User: How does a nanobody grip a surface where greasy side chains sit among charged groups and backbone atoms that need partners once water is displaced? My target is a carrier domain-containing protein from a Gemmatimonadota bacterium.

Target: MSDIFEKLIPIFRNVFDDDELIINETTNAEDIDEWDSLAHIRLVISIEKVFELRFTTDEISNLANVGDMAKLIMKKQTSG

Starting nanobody: QVQLQESGGGLVQAGGSLRLSCAASGSTSGILLMGWYRQAPGKEREFVAGILRGGMTNYADSVKGRFTISRDNDTVYLQMNSLKPEDTAVYYCAAIDESGLRSEDLFNYWGQGTQVTVSS

The predicted pose of the binder on its target:
Amino acid sequence: MSDIFEKLIPIFRNVFDDDELIINETTNAEDIDEWDSLAHIRLVISIEKVFELRFTTDEISNLANVGDMAKLIMKKQTSG
Amino acid sequence: QVQLQESGGGLVQAGGSLRLSCAASGSTSGILLMGWYRQAPGKEREFVAGILRGGMTNYADSVKGRFTISRDNDTVYLQMNSLKPEDTAVYYCAAIDESGLRSEDLFNYWGQGTQVTVSS
């Protein structure tokens, strides 16, 4: 879990162009103004590249916060 | 295959309102995001608004506070208030599904367009 989170931090900082961005498992789109629908897609595509995973459209649309992202990544790593 | 059909365009006076609709049909279960682009004569097509399947939205700065995107099942609406002559354009519905998600263009389905004309 912490290994996943350590990789998520630079992804978020790059997508939102904010080298000081702080995230935790409860961080969501209400916490980051720039986290809109297109940014959400960019986050997911970046995560797919970094973790070498693929998400379905249902999975993408159901992610509510960073904690949900980390759990889904872990699930994909153990299943796949 | 996904088909997108726009409706609701027309002629309106500045300050007025219009509501555009876009109905998606066909293999719609894979659609992640639906939205609107517009193109004025002699200009490039520009993004207007989008809505993710989970409800998350985004808007171009030029329309924030005046336009509202919403979704009801496979139909997306664009409520356009406080219209200005600069909003005159053909408005295109567009969608992203799994095949477009990882492409350079993202949006891989487009409607035929509906004309919106705002007179002074």
């Amino acid at each position: 879990m912490s290994d996943i989170f350590e990789k998520l931090i630079p992804i978020f900082r790059n997508v939102f162009d904010d080298d000081e961005l702080i995230i935790n498992e409860t961080t969501n789109a209400e916490d980051i103004d720039e986290w809109d629908s297109l940014a959400h897609i960019r986050l997911v595509i970046s995560i797919e590249k970094v973790f070498e995973l693929r998400f379905t459209t249902d999975e993408i649309s159901n992610l509510a916060n960073v904690g949900d992202m980390a759990k889904l990544i872990m699930k994909k790593q153990t299943s796949g | 295959q996904v088909q997108l059909q726009e409706s609701g365009g027309g002629l309106v006076q500045a300050g007025g309102s219009l509501r555009l609709s876009c109905a998606a049909s066909g293999s719609t279960s894979g659609i992640l995001l639906m939205g609107w682009y517009r193109q004025a004569p002699g200009k490039e097509r520009e993004f207007v608004a989008g809505i993710l399947r989970g409800g998350m939205t985004n808007y171009a700065d030029s329309v924030k506070g005046r336009f509202t995107i919403s979704r009801d099942n496979d139909t997306v609406y664009l409520q356009m208030n406080s219209l200005k002559p600069e909003d005159t354009a053909v408005y295109y519905c567009a969608a992203i599904d799994e095949s477009g998600l990882r492409s350079e263009d993202l949006f891989n389905y487009w409607g035929q367009g509906t004309q919106v004309t705002v007179s002074s």

Reply: It has to cover the hydrophobic parts while satisfying the polar ones. Here the target's Ile41, Ile45 and Ile60 are flanked by its Asp36 and Ser37, where a helix begins, and by its charged Glu48 and Arg54. All structures and binding effects I describe are computed predictions, not laboratory measurements. Numbering is sequential along each chain, with no antibody scheme, and residues are the binder's unless assigned to the target.

User: What verdict would you give Leu52Ser, in CDR2?

Reply: Unfavourable; predicted binding goes down. Leu52 rests against target His40 and Ile41. Serine is probably too small to cover them, though this candidate has no reliable pose to confirm that.

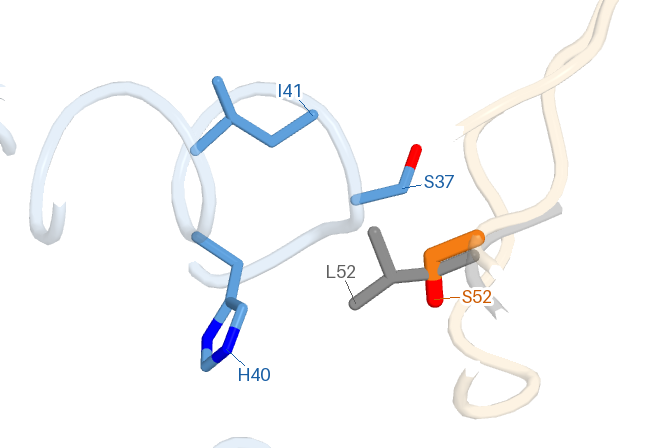
Leu52Ser near target Ser37, His40 and Ile41, with the old side chain gray, the new one orange and target residues blue. Only one of the repeated predictions is pictured each time, with dashes for its possible hydrogen bonds; some don't hold up in repeat predictions, and the text doesn't count them.

User: Compare Ser29Val plus Leu101Arg with the starting design: which binds more tightly?

Reply: The starting design, in the model. Position 29 in CDR1 grazes target Thr57 either way. In CDR3, Leu101 covers target Ile41 and Ile45; arginine leaves the former and forms a salt bridge with target Glu48, but approaches target Arg54. Repulsion may offset the bridge, and Asn58 also loses its hydrogen bond to target Ser37.

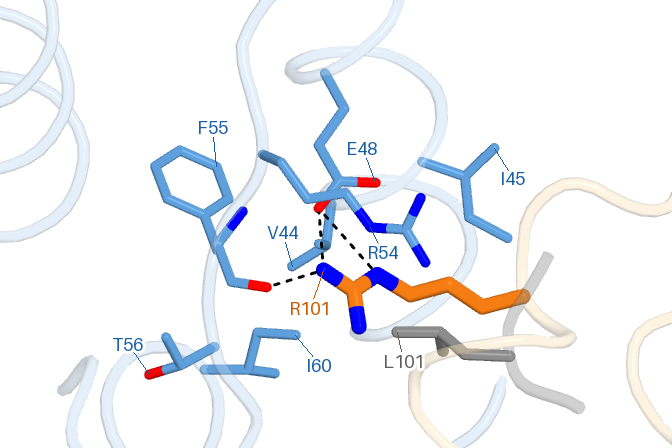
Leu101Arg among target Ile45, Glu48, Arg54 and Phe55.

User: True or false: Gly30Tyr with Ile96Phe strengthens binding.

Reply: False; predicted binding gets weaker. Gly30 in CDR1 and Ile96 in CDR3 only brush target Thr57 and Ile41, respectively. The rings may not fit, but the candidate cannot be placed confidently.

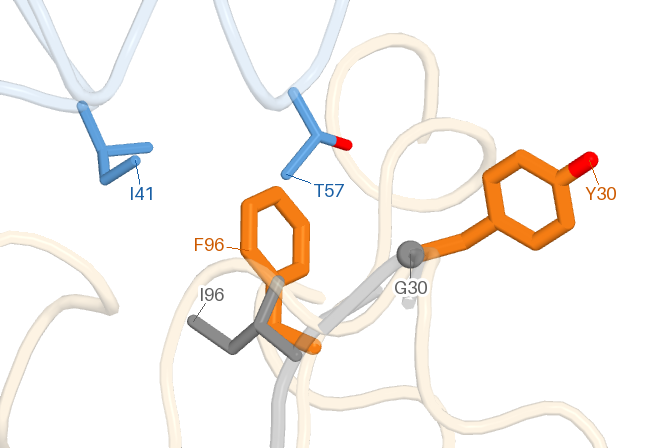
Ile96Phe and Gly30Tyr with target Ile41 and Thr57.

User: If Asn58Ser were made, would binding suffer?

Reply: No, it is predicted to improve. In CDR2, Asn58 touches target Asp36 and Leu38 and hydrogen-bonds to target Ser37. Serine hydrogen-bonds to the target's Asp36 and Ser37 and to its backbone at Ser37 and Leu38. A helix's first turn has unpaired backbone NH groups, which a short hydroxyl side chain plausibly suits. This becomes the best design so far, and the base for further mutation.

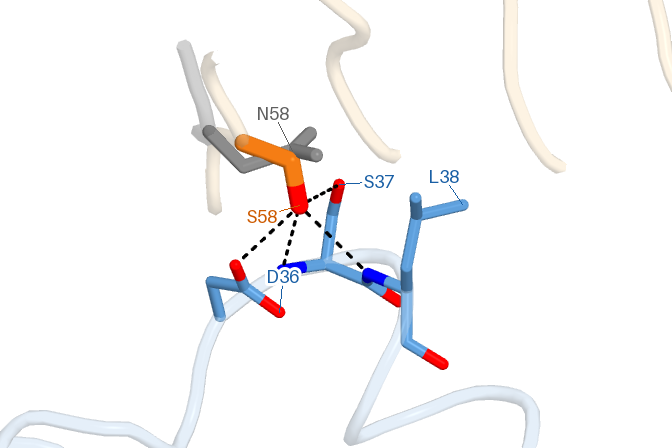
Asn58Ser beside target Asp36, Ser37 and Leu38.

User: Rank Leu101Tyr against the best design so far.

Reply: The existing design is expected to bind more strongly. Leucine here touches target Ile45, while tyrosine also reaches target Ile41 and Ile60 and hydrogen-bonds to target Glu48. These added contacts do not explain the decline.

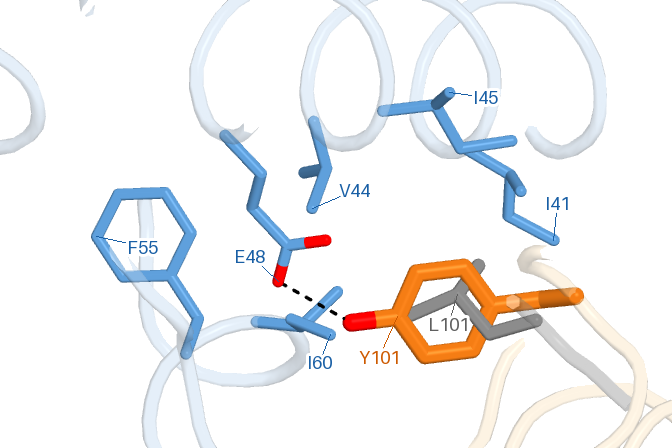
Leu101Tyr among target Ile41, Ile45, Glu48 and Ile60.

User: What is your verdict on Gly54Pro with Ser58Ile?

Reply: Very unfavourable; predicted binding drops sharply, and the pose changes. Gly54 in CDR2 skims target Ser61, whereas proline finds no lasting contact. Isoleucine, lacking a hydroxyl, trades serine's hydrogen bonds for contact with target Ile41. Either mutation could drive the shift.

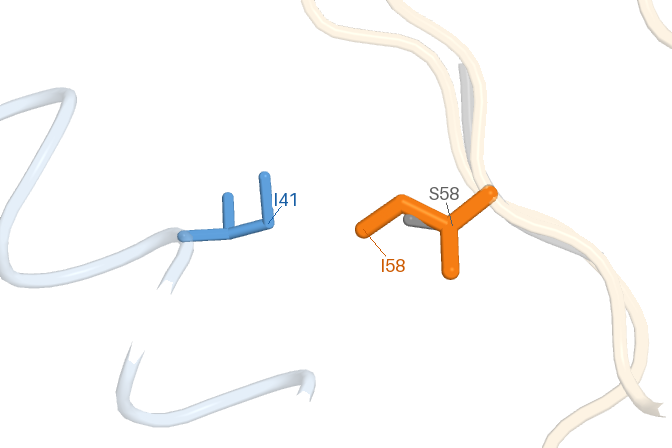
Ser58Ile near target Ile41, with the old binder laid onto the new pose.

User: Which binds more tightly, Gly30Ile plus Ser58Asn or the best design so far?

Reply: The best design so far, by a wide predicted margin. Position 30 still only grazes target Thr57. Asparagine touches target Asp36 and Ser37 without serine's hydrogen bonds, a likely cost, although Gly30Ile may contribute.

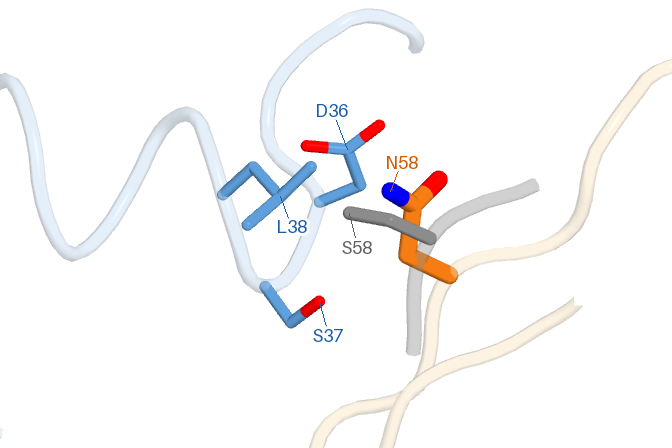
Ser58Asn beside target Asp36, Ser37 and Leu38.

User: True or false: Leu33Tyr with Met56Val strengthens binding.

Reply: False; modelled binding gets much weaker. In CDR1, tyrosine keeps leucine's contacts with target Ser37 and Ile41, hydrogen-bonds to that serine and reaches target Leu38. But Met56 in CDR2 spans target Trp35, Asp36, Ser37 and His40, and the short, branched valine retains only the serine. That lost reach is a plausible cause, though not isolated.

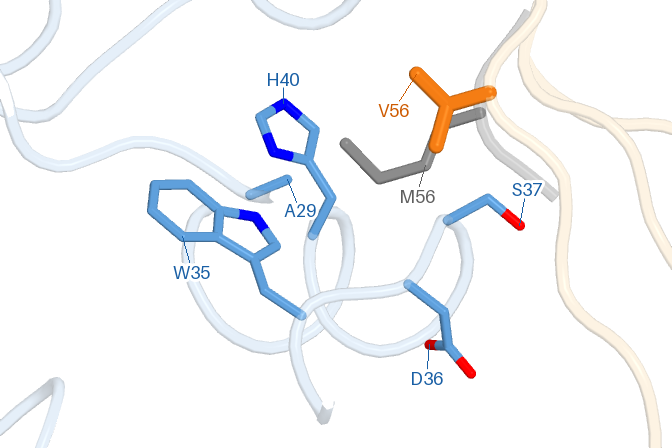
Met56Val with target Trp35, Asp36, Ser37 and His40.

User: Would binding suffer with Thr57Asn and Ser58His?

Reply: Yes, severely, the prediction says. The backbone hydrogen bond from the binder's Thr57 to target Ser37 disappears. Histidine bonds to target Asp36 but no longer to the helix backbone, suggesting that this stretch of CDR2 sits less snugly.

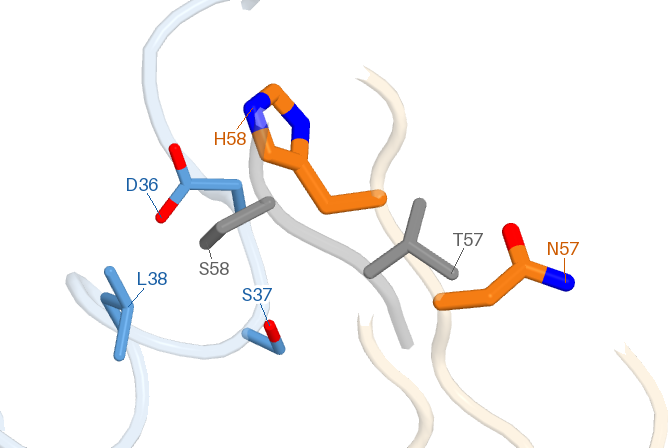
Ser58His and Thr57Asn beside target Asp36, Ser37 and Leu38.

User: How does Gly50Lys rank against the best design so far?

Reply: Far below it in predicted binding. Gly50 in CDR2 lies just within reach of target Ser37. A long, charged side chain may find no room there, though no dependable pose emerges.

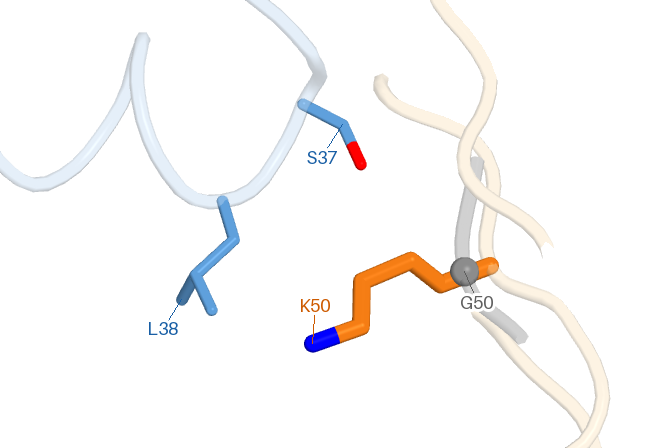
Gly50Lys near target Ser37 and Leu38.

User: What verdict does Leu33Trp get?

Reply: Neutral; computed binding is flat. Tryptophan keeps leucine's contact with target Ile41, adds target Leu38 and hydrogen-bonds to target Ser37, while the Ser58 backbone loses its bond to that same residue. Gain and loss may cancel, and Leu33 stays.

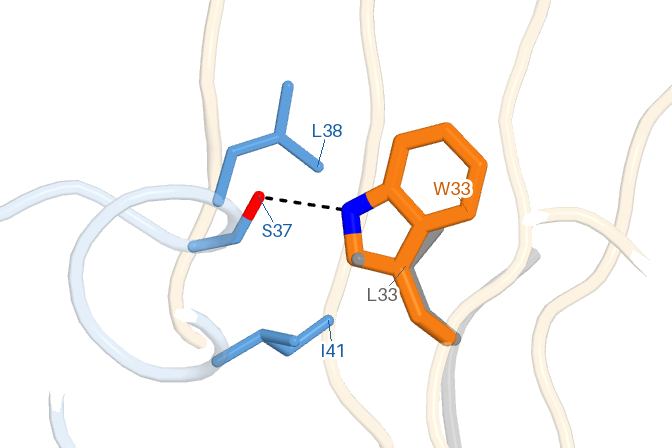
Leu33Trp with target Ser37, Leu38 and Ile41.

User: Compare Glu98Arg plus Arg102His with the best design so far: which binds more tightly?

Reply: The new candidate, as modelled. In CDR3, Glu98 lies against target Thr56 and Thr57. Arg98 instead takes over Arg102's salt bridge to target Glu48 and hydrogen bond to the backbone of target Phe55, along with its closeness to target Arg54. His102 contacts target Ile45 and Lys49 and hydrogen-bonds to target Glu48. The pair seems to engage this helix more fully, though neither mutation earns the credit alone. Both carry forward with Ser58.

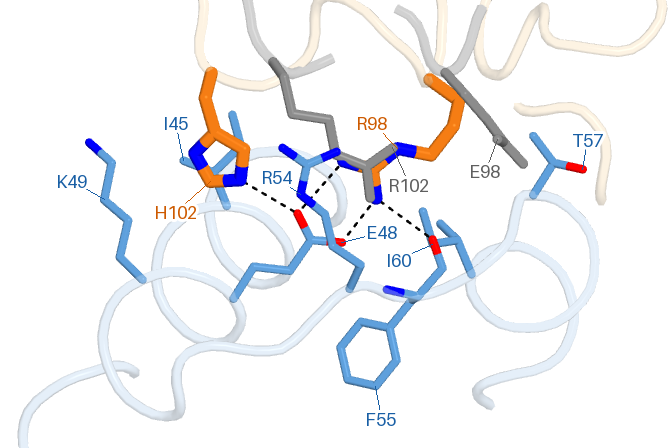
Glu98Arg and Arg102His among target Ile45, Glu48, Lys49, Arg54 and Phe55.

User: True or false: Leu32Trp with Gly54Val strengthens binding.

Reply: False; predicted binding falls steeply. In CDR1, tryptophan keeps leucine's contacts with target Ile41, Thr57 and Ile60 and adds target Val44, while valine settles against target Ser61. However, His102 loses target Ile45, Glu48 and Lys49. Extra bulk in one place may pry another loose.

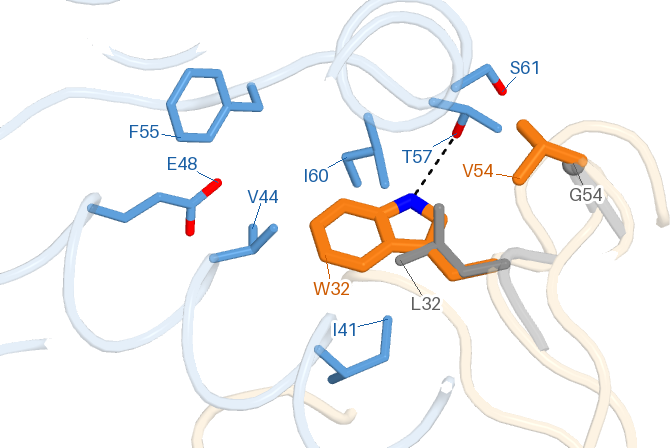
Leu32Trp and Gly54Val with target Ile41, Val44, Thr57, Ile60 and Ser61.

User: If Leu52His were made, would binding suffer?

Reply: No, it is expected to hold steady. Histidine keeps contact with target Ser37 and His40, although both this position and Leu106 in CDR3 lose target Ile41. Its ring apparently covers enough to substitute, but Leu52 is retained.

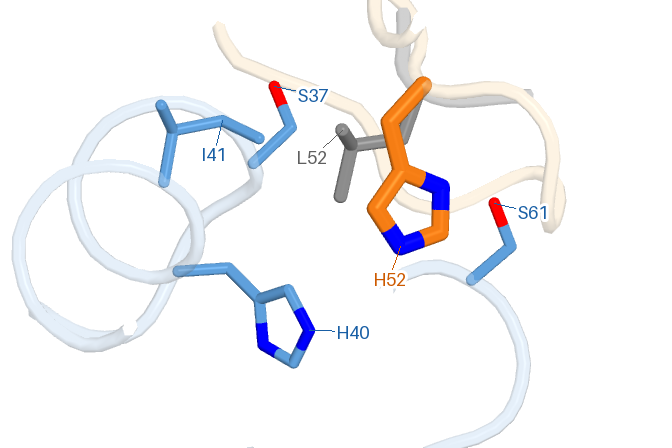
Leu52His near target Ser37, His40 and Ile41.

User: Rank Gly50Leu against the best design so far.

Reply: The glycine version binds far more strongly in the model. Leucine reaches target Leu38, but Leu33 and Leu52 lose target Ser37, and Leu106 loses target Ile41. Since lysine also fares badly here, crowding is a likelier explanation than charge.

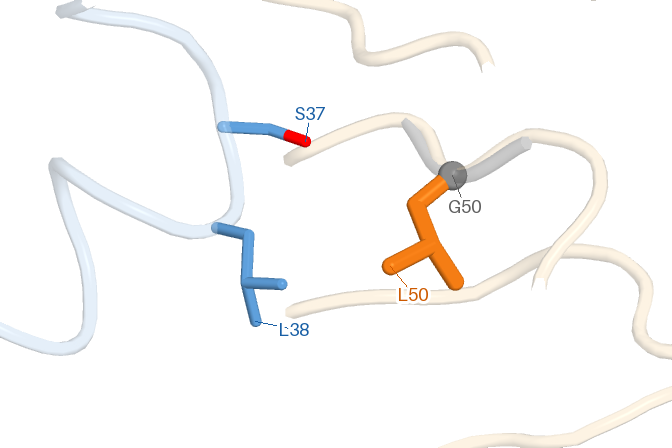
Gly50Leu near target Ser37 and Leu38.

User: What is the verdict on Gly50Asn with Ser58Leu?

Reply: Strongly unfavourable; predicted binding goes far down. Asn50 gains a hydrogen bond to target Ser37, but Leu58 merely touches target Asp36 and Leu38, without serine's bonds. The binder's Thr57 loses its backbone bond, and framework Phe47 loses target Leu38. Crowding and lost polar pairing could both contribute.

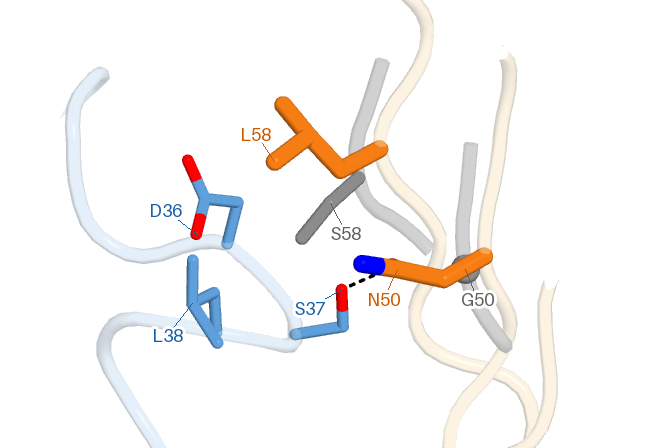
Ser58Leu and Gly50Asn beside target Asp36, Ser37 and Leu38.

User: Which binds more tightly, Leu52Asn plus His102Val or the best design so far?

Reply: The best design so far, by a large computed margin. Asparagine keeps target Ser37 but gives up target His40 and Ile41. Valine abandons histidine's contacts around target Glu48 and scarcely reaches target Arg54. Both patches thin out together, so their costs cannot be separated.

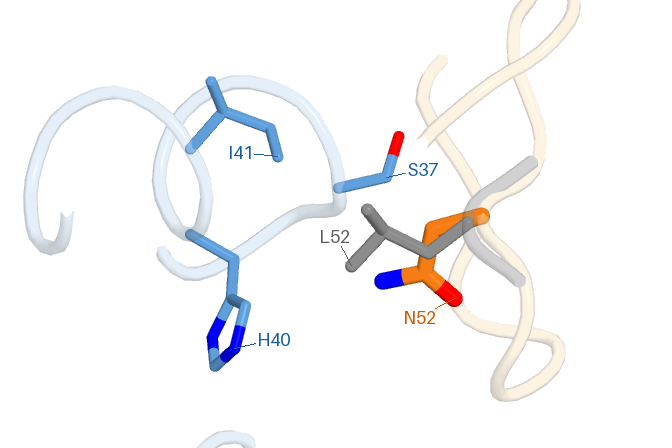
Leu52Asn near target Ser37, His40 and Ile41.

User: True or false: Arg98Leu with His102Tyr strengthens binding.

Reply: False; modelled binding gets weaker. Leucine touches target Thr57 but cannot replace arginine's salt bridge or its hydrogen bond to the target backbone. Tyrosine still bonds to target Glu48, perhaps limiting the damage, but leaves target Ile45 and Lys49.

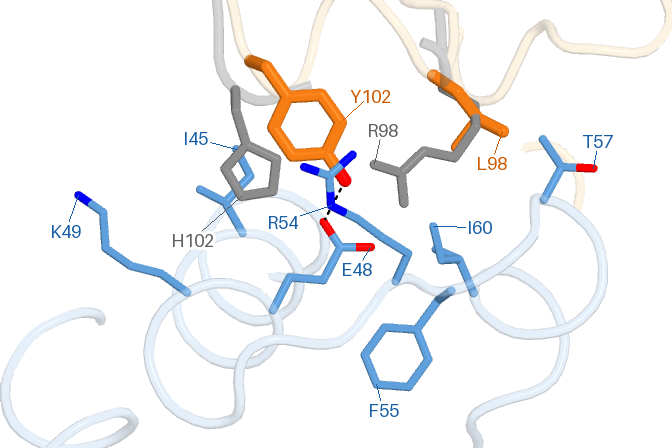
Arg98Leu and His102Tyr among target Ile45, Glu48, Lys49, Arg54 and Thr57.

User: Would binding suffer with Leu33Arg?

Reply: Yes, it is predicted to suffer greatly. Leucine here touches only target Ser37; arginine hydrogen-bonds to it and extends over target Leu38 and Ile41. Meanwhile Phe47 loses target Leu38, and Ser58 loses its bond to target Asp36 and its backbone bond to target Ser37. Since bulky tryptophan is tolerated, the likelier trouble is a charge beside hydrophobic residues, together with the disturbance around Ser58.

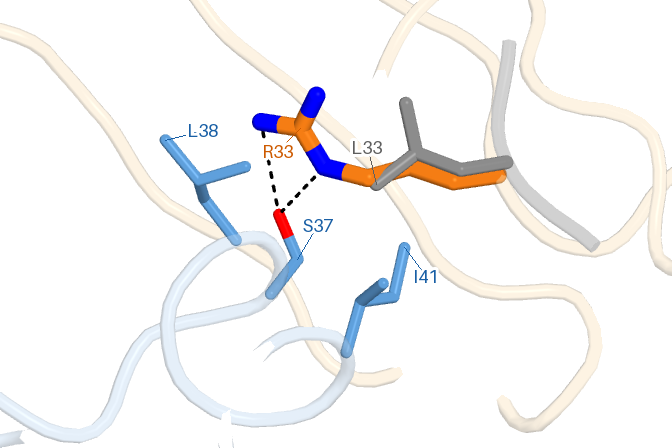
Leu33Arg with target Ser37, Leu38 and Ile41.

User: Which design is best overall?

Reply: The one carrying Asn58Ser, Glu98Arg and Arg102His. It is predicted to bind far better than the start, with moderate confidence in the modelled interface.

Its sequence: QVQLQESGGGLVQAGGSLRLSCAASGSTSGILLMGWYRQAPGKEREFVAGILRGGMTSYADSVKGRFTISRDNDTVYLQMNSLKPEDTAVYYCAAIDRSGLHSEDLFNYWGQGTQVTVSS

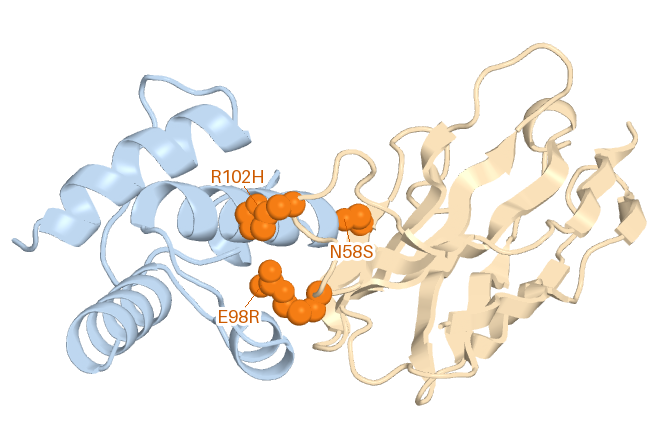
The whole final complex, with the target pale blue, the binder pale orange and side chains that differ from the start as orange spheres.

User: So what does this target want from a binder?

Reply: The predictions favour a close polar fit at target Asp36, Ser37 and Leu38: a small hydroxyl at binder position 58, a backbone hydrogen bond from 57, and glycine at 50. Around that, they favour hydrophobic cover from Leu32, Phe47, Leu101, Leu106 and the long Met56. Position 52 accepts leucine or histidine, both reaching target His40, and 33 accepts leucine or tryptophan. At target Glu48, they favour Arg98 and His102 together, pairing a salt bridge with a hydrogen bond.

They argue against side chains at 50, larger replacements for Ser58, small polar residues at 52, arginine at 33 and tyrosine at 101. Above all, they discourage gaining a local contact at the expense of established ones elsewhere in the interface.